# Substitutions in a nanobody designed against a Phocaeicola BACON domain

The starting design was a nanobody (VHH) that lay across several strands and adjoining loops of its target, a BACON domain-containing protein from Phocaeicola. All structures and effects on binding described here came from computation rather than experiment.

Target sequence, possibly a single domain of the protein: MDVSSSASWSGSASGFSRSGTTVTVAANGSTSSRNCTYTASYGGKSGHVTIHQDGKPADVITYGYIFTLGAVSGDDVVSTGGTVTYSVTSQKITYTNGSETSRSNIGWSASANVSWISAGTNSATVSENPTTSDRSGTITLTQNESGRKLSITVYQDRKVSVDIN

Starting nanobody: QVQLVESGGGLVQAGGSLRLSCAASGFTLSQNTSAWYRQAPGKEREWVAAISGSDGKTRYADSVKGRFTISRDNAKNTVYLQMNSLKPEDTAVYYCNVQERLTRITYLDYWGQGTQVTVSA

Folding the sequences together gives this model.
């Protein structure tokens, strides 16, 4: 005699459907696993079976970075000073399961290796060169999150001396 | 492919002369600023001379002013550094640098492999 077919069955859970000794399991739309325990009773005895179902895989999130200079002008400077202008693209790309799902502008900073250049977001101010020597300095742009760097070299004329006799 | 190739380095006695060349391929020098830099052992790279792409204006670091001359031959796509009255302090690896700022995509900074200059006392 097959005890399982004559037993009284109990138990239920979302996503599990029983008809007789057959259980149908629906797709799990959650990332959490789930189960259902069915209890069989016959002749004062009982047993149980638990059916386990995995959750769906989680999304994989990865990132990419864009940090580029566009046009640069004014980096060849007369002795009296000037302004260097530059345009910057600084972006972070979000990939979900390998496909781009968004991108956003992200911060960067500017600095100079010399005191006579004051570097800002889209421009730098170059002070007058009071000396009789030509000079150079470097503007460094840093994408804050990635640490990627870009450089602009500035060359400036010396002050010209005129002797009047 | 963009390439900068320096040549003309070597060993020379103090007071002597050398001429360095930097041949460019894959882009045109005539509209871009070209420069020479040098690096002595244990020191940071330092600027030596520059020639403007737009008007050919030349600029020199104070340490080489009057002794070194930068020039450009646009037909040969080559920049030169004539080094006269050489001193032991001029001993370094000399690098060619070009800043291409006319591209609409990126501002590009090109460097050569360097050429050794050794000035003996």
């Amino acid at each position: 005699m097959d005890v399982s077919s004559s037993a009284s069955w109990s138990g239920s859970a979302s996503g599990f459907s029983r008809s007789g000794t057959t259980v149908t399991v629906a797709a799990n739309g959650s990332t959490s696993s789930r189960n259902c325990t069915y209890t069989a009773s016959y002749g004062g005895k009982s047993g149980h079976v638990t059916i386990h179902q995995d959750g769906k895989p989680a999304d994989v999130i990865t990132y990419g970075y864009i940090f580029t200079l566009g046009a640069v002008s004014g980096d060849d400077v007369v002795s009296t000073g000037g302004t260097v202008t530059y345009s910057v693209t600084s972006q972070k790309i979000t990939y979900t399961n390998g496909s781009e799902t968004s991108r956003s502008n992200i911060g960067w900073s500017a600095s100079a290796n010399v005191s006579w250049i004051s570097a800002g977001t889209n421009s730098a101010t170059v002070s007058e060169n009071p000396t009789t020597s030509d000079r150079s300095g470097t503007i460094t742009l840093t994408q804050n999150e990635s640490g990627r760097k870009l450089s602009i070299t500035v060359y400036q004329d010396r002050k010209v001396s005129v002797d009047i006799n | 492919q963009v390439q900068l190739v320096e040549s003309g380095g070597g060993l020379v006695q103090a007071g002597g002369s050398l001429r360095l060349s930097c041949a460019a391929s894959g882009f045109t020098l005539s509209q871009n600023t070209s420069a020479w830099y040098r690096q002595a052992p244990g020191k940071e790279r330092e600027w030596v001379a520059a020639i403007s792409g737009s008007d050919g204006k030349t600029r020199y670091a104070d340490s080489v002013k009057g002794r070194f001359t930068i020039s450009r031959d646009n037909a040969k796509n080559t920049v030169y550094l004539q080094m006269n009255s050489l001193k032991p302090e001029d001993t370094a690896v000399y690098y060619c640098n070009v800043q291409e700022r006319l591209t609409r995509i990126t501002y590009l900074d090109y460097w050569g492999q360097g050429t050794q200059v050794t000035v003996s006392a």

Residues were numbered sequentially along each chain, not by an antibody scheme. At the centre of the interface, binder Thr33, Trp47 and Ala50 surrounded target Tyr155, and binder Tyr37 hydrogen-bonded to it. Nearby, binder Lys57, Arg59 and Arg101 formed salt bridges with aspartates in the target loops. In CDR3, Tyr107 rested against target Leu69, Val72, Ser151 and Ile152. This design was the first lead, and each new design was compared with the current lead.

## The CDR2 and CDR3 margins

Design 1 combined T58L, T103S and I105G, and ranked far worse than the starting design. Binder Thr58 in CDR2 had only grazed target Asp134. In CDR3, Thr103 had made no lasting contact, and Ile105 had brushed target Thr68, Leu69 and Gly70. The variant could not be placed reliably on the target, and such slight contacts did not explain why.

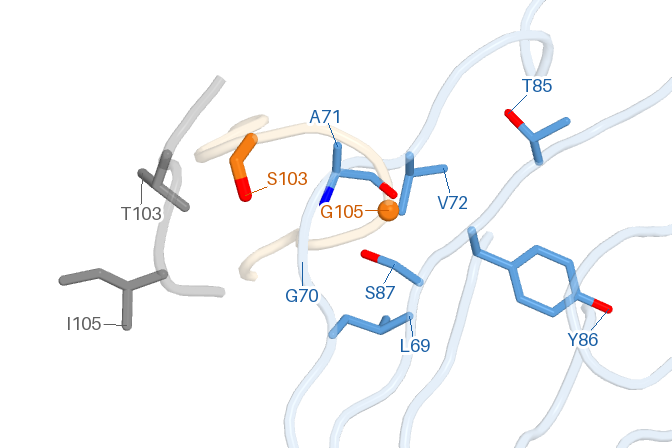
I105G and T103S overlaid on the lead's pose near target Leu69, Gly70 and Val72, with old side chains in gray, new ones in orange and target residues in blue. Each close-up shows one of several predicted models, with close polar atoms joined by dashes; the discussion ignores those that don't recur across predictions.

Design 2 carried T106I alone, which was predicted to be severely damaging. Binder Thr106 had leaned against target Thr68, whereas the isoleucine variant had no dependable pose. Isoleucine keeps the branched shape of threonine but is larger and lacks the hydroxyl, so either added bulk or lost polarity may have unsettled this part of CDR3.

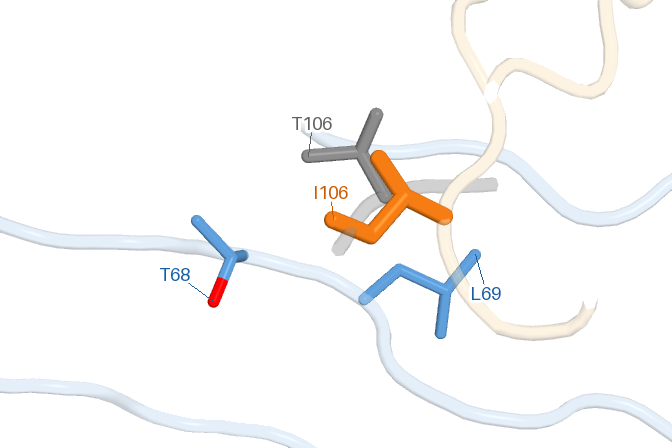
T106I beside target Thr68 and Leu69.

In design 3, T58L on its own was predicted to be tolerated, ranking about level with the current lead. Leucine skimmed target Asp134 just as threonine had, although binder Gln99 lost its packing against target Thr153. T58L alone therefore did not account for design 1. The lead remained unchanged.

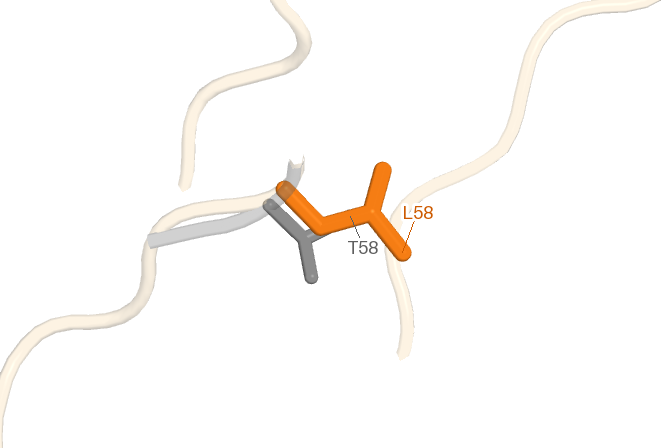
T58L in CDR2, with no target residue near enough to be shown.

## The acidic loops and the Leu69–Val72 patch

With S54D, R59Q and Y107F in design 4, the modelled interface deteriorated sharply. Binder Ser54 had no consistent partner, but Arg59 had formed salt bridges with target Asp76 and Asp157 while lying against Asp134, Tyr155 and Gln156. Glutamine removed that positive charge, aspartate added a negative one to the same binder loop, and phenylalanine removed the hydroxyl of Tyr107. A poorer match to the acidic surface was plausible, but no reliable pose emerged and the three effects could not be separated.

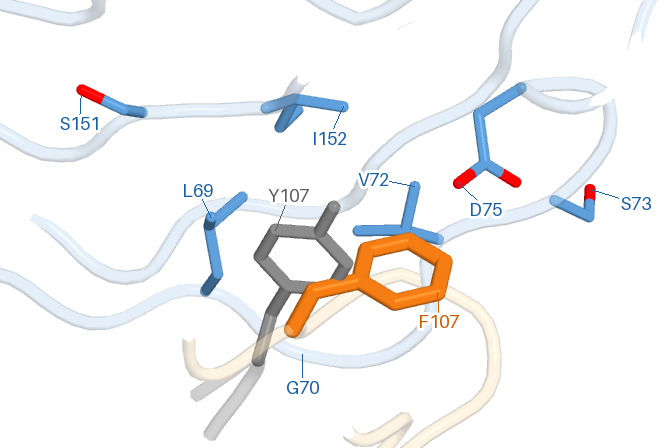
Y107F superimposed on the lead's pose among target Leu69, Val72, Ser151 and Ile152.

Design 5 introduced only Y107K and ranked far below the current lead. The tyrosine had covered a largely nonpolar target patch that included Leu69, Val72 and Ile152, and the lysine variant found no well-defined position. A flexible, charged side chain was probably a poor replacement for a broad ring on this surface.

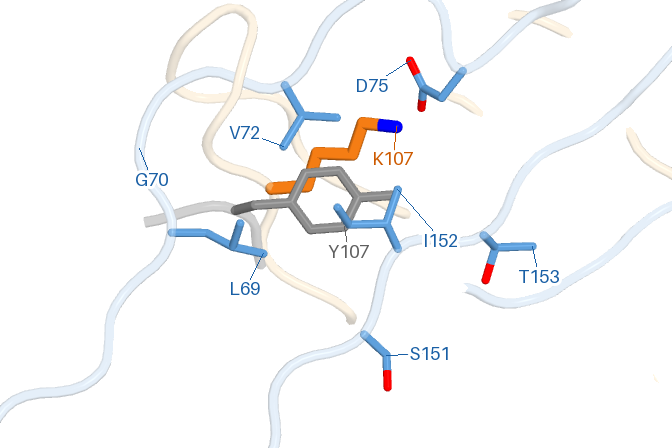
Y107K overlaid on the lead's pose near target Leu69, Val72, Asp75 and Ile152.

The combination of R59Q, R101E and Y107F in design 6 was predicted to be damaging. Binder Arg101 had paired with target Asp75, which a glutamate would be expected to repel. The charge of binder Arg59 and the hydroxyl of Tyr107 were again absent. The pose was uncertain, and no single substitution could be blamed.

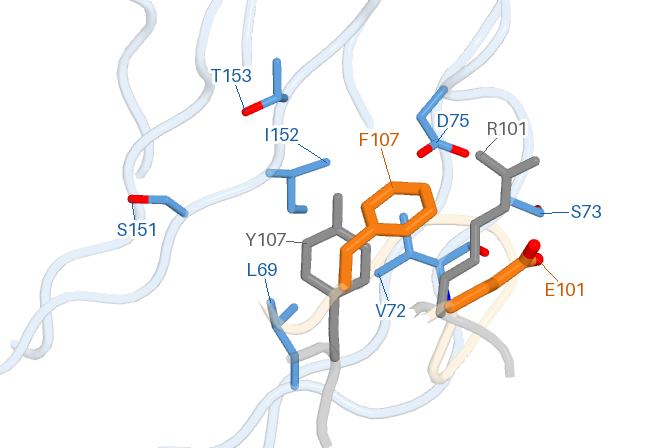
Y107F and R101E placed on the lead's pose, with target Leu69, Val72, Asp75 and Ile152.

## The periphery and the strand contacts of CDR3

Design 7 brought together Q31G, T58L and I105G, and the modelled interface improved. Binder position 31 in CDR1 had no persistent target contact before or after, and position 58 still only grazed target Asp134. Gly105 lightly touched target Gly70, Ala71 and Val72, a little further along the strand than Ile105 had, and binder Tyr107 gained a hydrogen bond to the backbone of target Thr153. Glycine permits backbone conformations that other residues disfavor and may have let the loops settle, but neither glycine was tested alone, and design 1 had also contained T58L and I105G. Design 7 became the current lead, and all three substitutions were carried forward.

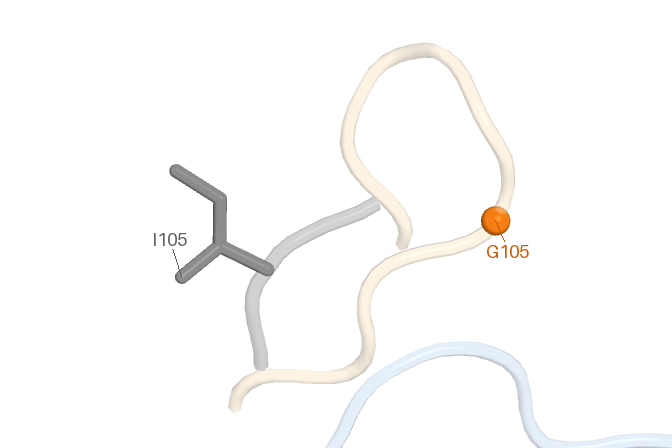
I105G with the earlier binder laid onto the new pose and no target residue close enough to be drawn.

Design 8 added R59L, T106Y and Y107Q, and ranked much worse than the new lead. Leucine could not reproduce the salt bridges from binder Arg59 to target Asp76 and Asp157. Glutamine lacked the ring that had covered target Leu69, Val72 and Ile152, and tyrosine added bulk where binder Thr106 had just reached target Leu69 and Gly70. Any of these changes could have contributed to the lack of a credible pose.

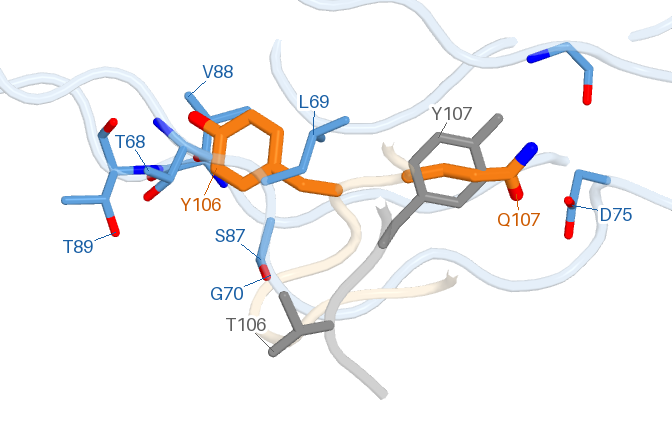
Y107Q and T106Y superimposed on the lead's pose near target Thr68, Leu69, Gly70 and Thr153.

Q99A, the sole substitution in design 9, was predicted to be highly damaging. Binder Gln99 had hydrogen-bonded to the backbone of target Thr153, and the alanine variant could not be positioned with confidence. Alanine has neither the reach nor the amide for that bond, which suggested that the contact helped to hold CDR3 against the strand.

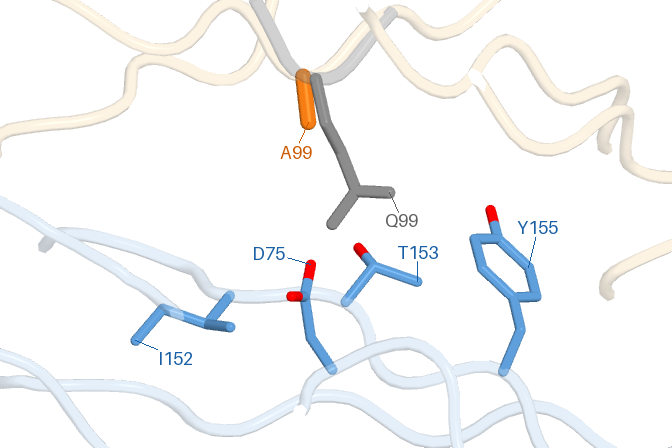
Q99A overlaid on the lead's pose beside target Ile152, Thr153 and Tyr155.

## Around target Tyr155 and Asp157

Design 10 carried A35I, and the modelled interface deteriorated greatly. Binder Ala35 had made only glancing contact with target Tyr155, and no trustworthy pose was obtained with isoleucine. Because several binder side chains already surrounded that tyrosine, a larger, branched residue probably crowded the site or the nanobody's own fold. A light contact did not necessarily mean there was room to fill.

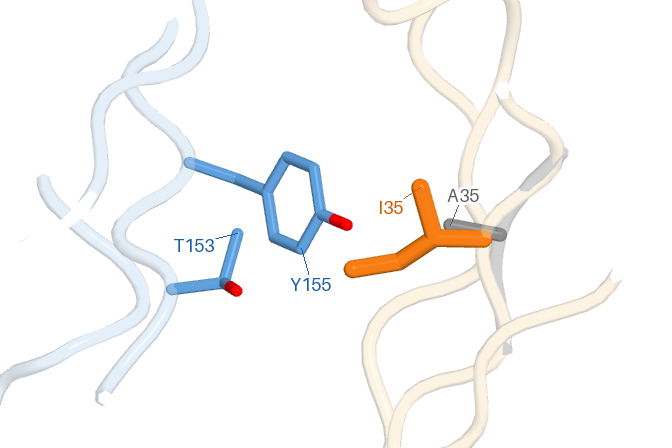
A35I placed on the lead's pose next to target Thr153 and Tyr155.

Design 11, with K57F, ranked far worse than the current lead. Binder Lys57 had both lain against target Asp157 and formed a salt bridge with it. Phenylalanine offers a carboxylate no complementary charge, which may explain why the placement of this variant was uncertain.

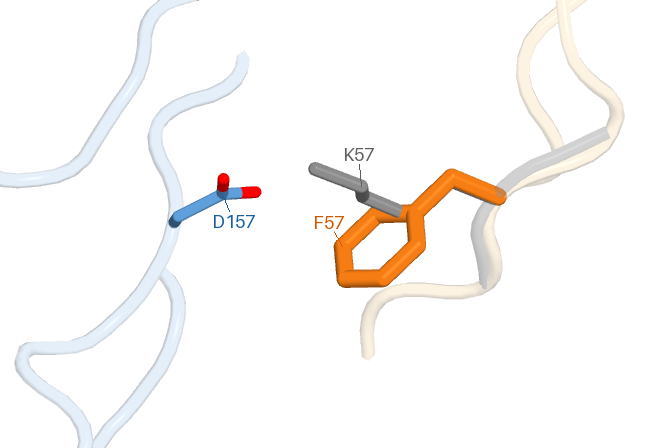
K57F overlaid on the lead's pose beside target Asp157.

In design 12, A35S, A50L and R59G together were predicted to be strongly damaging. All three original binder residues had touched target Tyr155, Ala35 only faintly. Leucine may have been too large for the space occupied by Ala50, while glycine removed both the packing and the salt bridges of Arg59. The variant had no settled pose, and the share of each substitution was unresolved.

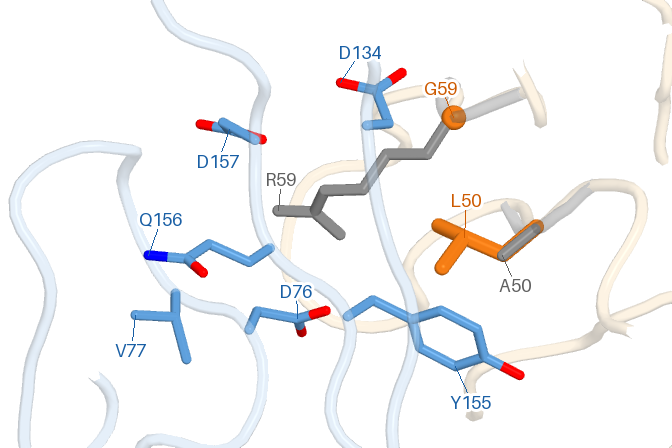
R59G and A50L superimposed on the lead's pose, with target Asp76, Asp134, Tyr155 and Asp157.

Design 13 combined A35W, R59L and T106Y, and ranked far below the current lead. Tryptophan introduced a very large side chain where binder Ala35 had bordered target Tyr155, leucine removed the charge facing target Asp76 and Asp157, and tyrosine enlarged a marginal CDR3 residue. No reliable complex was obtained. Every design lacking binder Arg59 had ranked worse, although each also carried other substitutions.

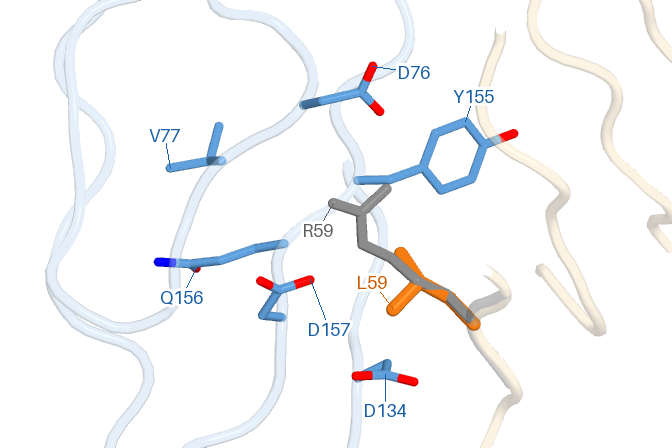
R59L laid onto the lead's pose among target Asp76, Asp134, Tyr155 and Asp157.

## Loop positions in CDR3 and CDR2

Design 14 introduced L102D, which was predicted to be advantageous. Neither leucine nor aspartate at this binder position made sustained contact with the target, so direct contacts did not explain the gain. Aspartate may have suited a solvent-facing position or favored a useful CDR3 conformation. The substitution was retained, and design 14 became the current lead.

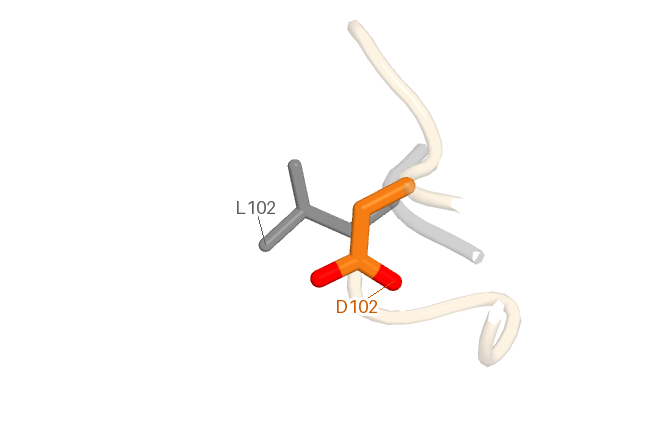
L102D in CDR3, with no target residue near enough to be shown.

Design 15 introduced K57Y, and the modelled interface deteriorated markedly. Binder Tyr57 still rested against target Asp157, and binder Thr106 gained packing with target Gly70, but the salt bridge at position 57 was gone. Taken with K57F, this suggested that the position needed its positive charge and that aromatic packing could not compensate.

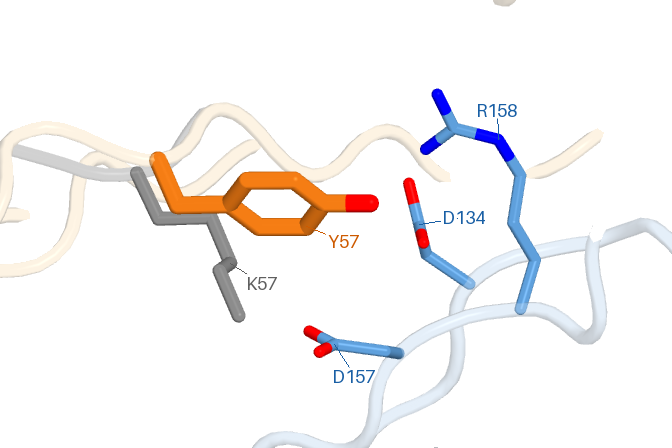
K57Y near target Asp134, Asp157 and Arg158.

## The interface as a whole

Design 14 was the best overall, differing from the start by Q31G, T58L, L102D and I105G. It ranked far better than the starting design, and its interface was predicted with moderate confidence.

Final nanobody: QVQLVESGGGLVQAGGSLRLSCAASGFTLSGNTSAWYRQAPGKEREWVAAISGSDGKLRYADSVKGRFTISRDNAKNTVYLQMNSLKPEDTAVYYCNVQERDTRGTYLDYWGQGTQVTVSA

None of the four substitutions replaced a principal contact residue. Relative to the start, however, CDR3 engaged the target backbone more closely in the model, with hydrogen bonds from binder Gln99 and Tyr107 to target Thr153, from binder Arg101 to target Val72, and between the main chains of binder Tyr107 and target Gly70.

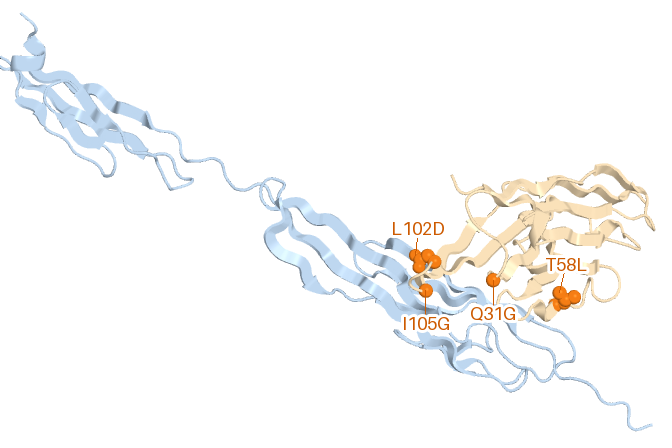
The whole final complex, with the target in pale blue, the binder in pale orange and the side chains that differ from the start as orange spheres.

The predictions favored a binder that enclosed target Tyr155 with Thr33, Tyr37, Trp47 and Ala50, while keeping a small residue at position 35 and probably at 50. They favored positive side chains facing the target's acidic loops, with Lys57 opposite Asp157, Arg59 opposite Asp76 and Asp157, and Arg101 opposite Asp75. That evidence was clearest for Lys57, the only one of the three changed in isolation. Binder Ser52, Tyr60, Asp62 and Lys65 added hydrogen bonds to the target loops but, like Thr33, Tyr37 and Trp47, were never varied.

In CDR3, the preferred residues were a hydrogen-bonding glutamine at 99, threonine at 106 and an aromatic tyrosine at 107 over the nonpolar patch. The predictions disfavored extra bulk beside target Tyr155, loss of positive charge opposite the aspartates, and replacement of the Tyr107 ring with a flexible polar chain. The modelled gains came from small or polar residues at the binder's periphery, with the central contacts preserved, and even peripheral changes helped only in some combinations.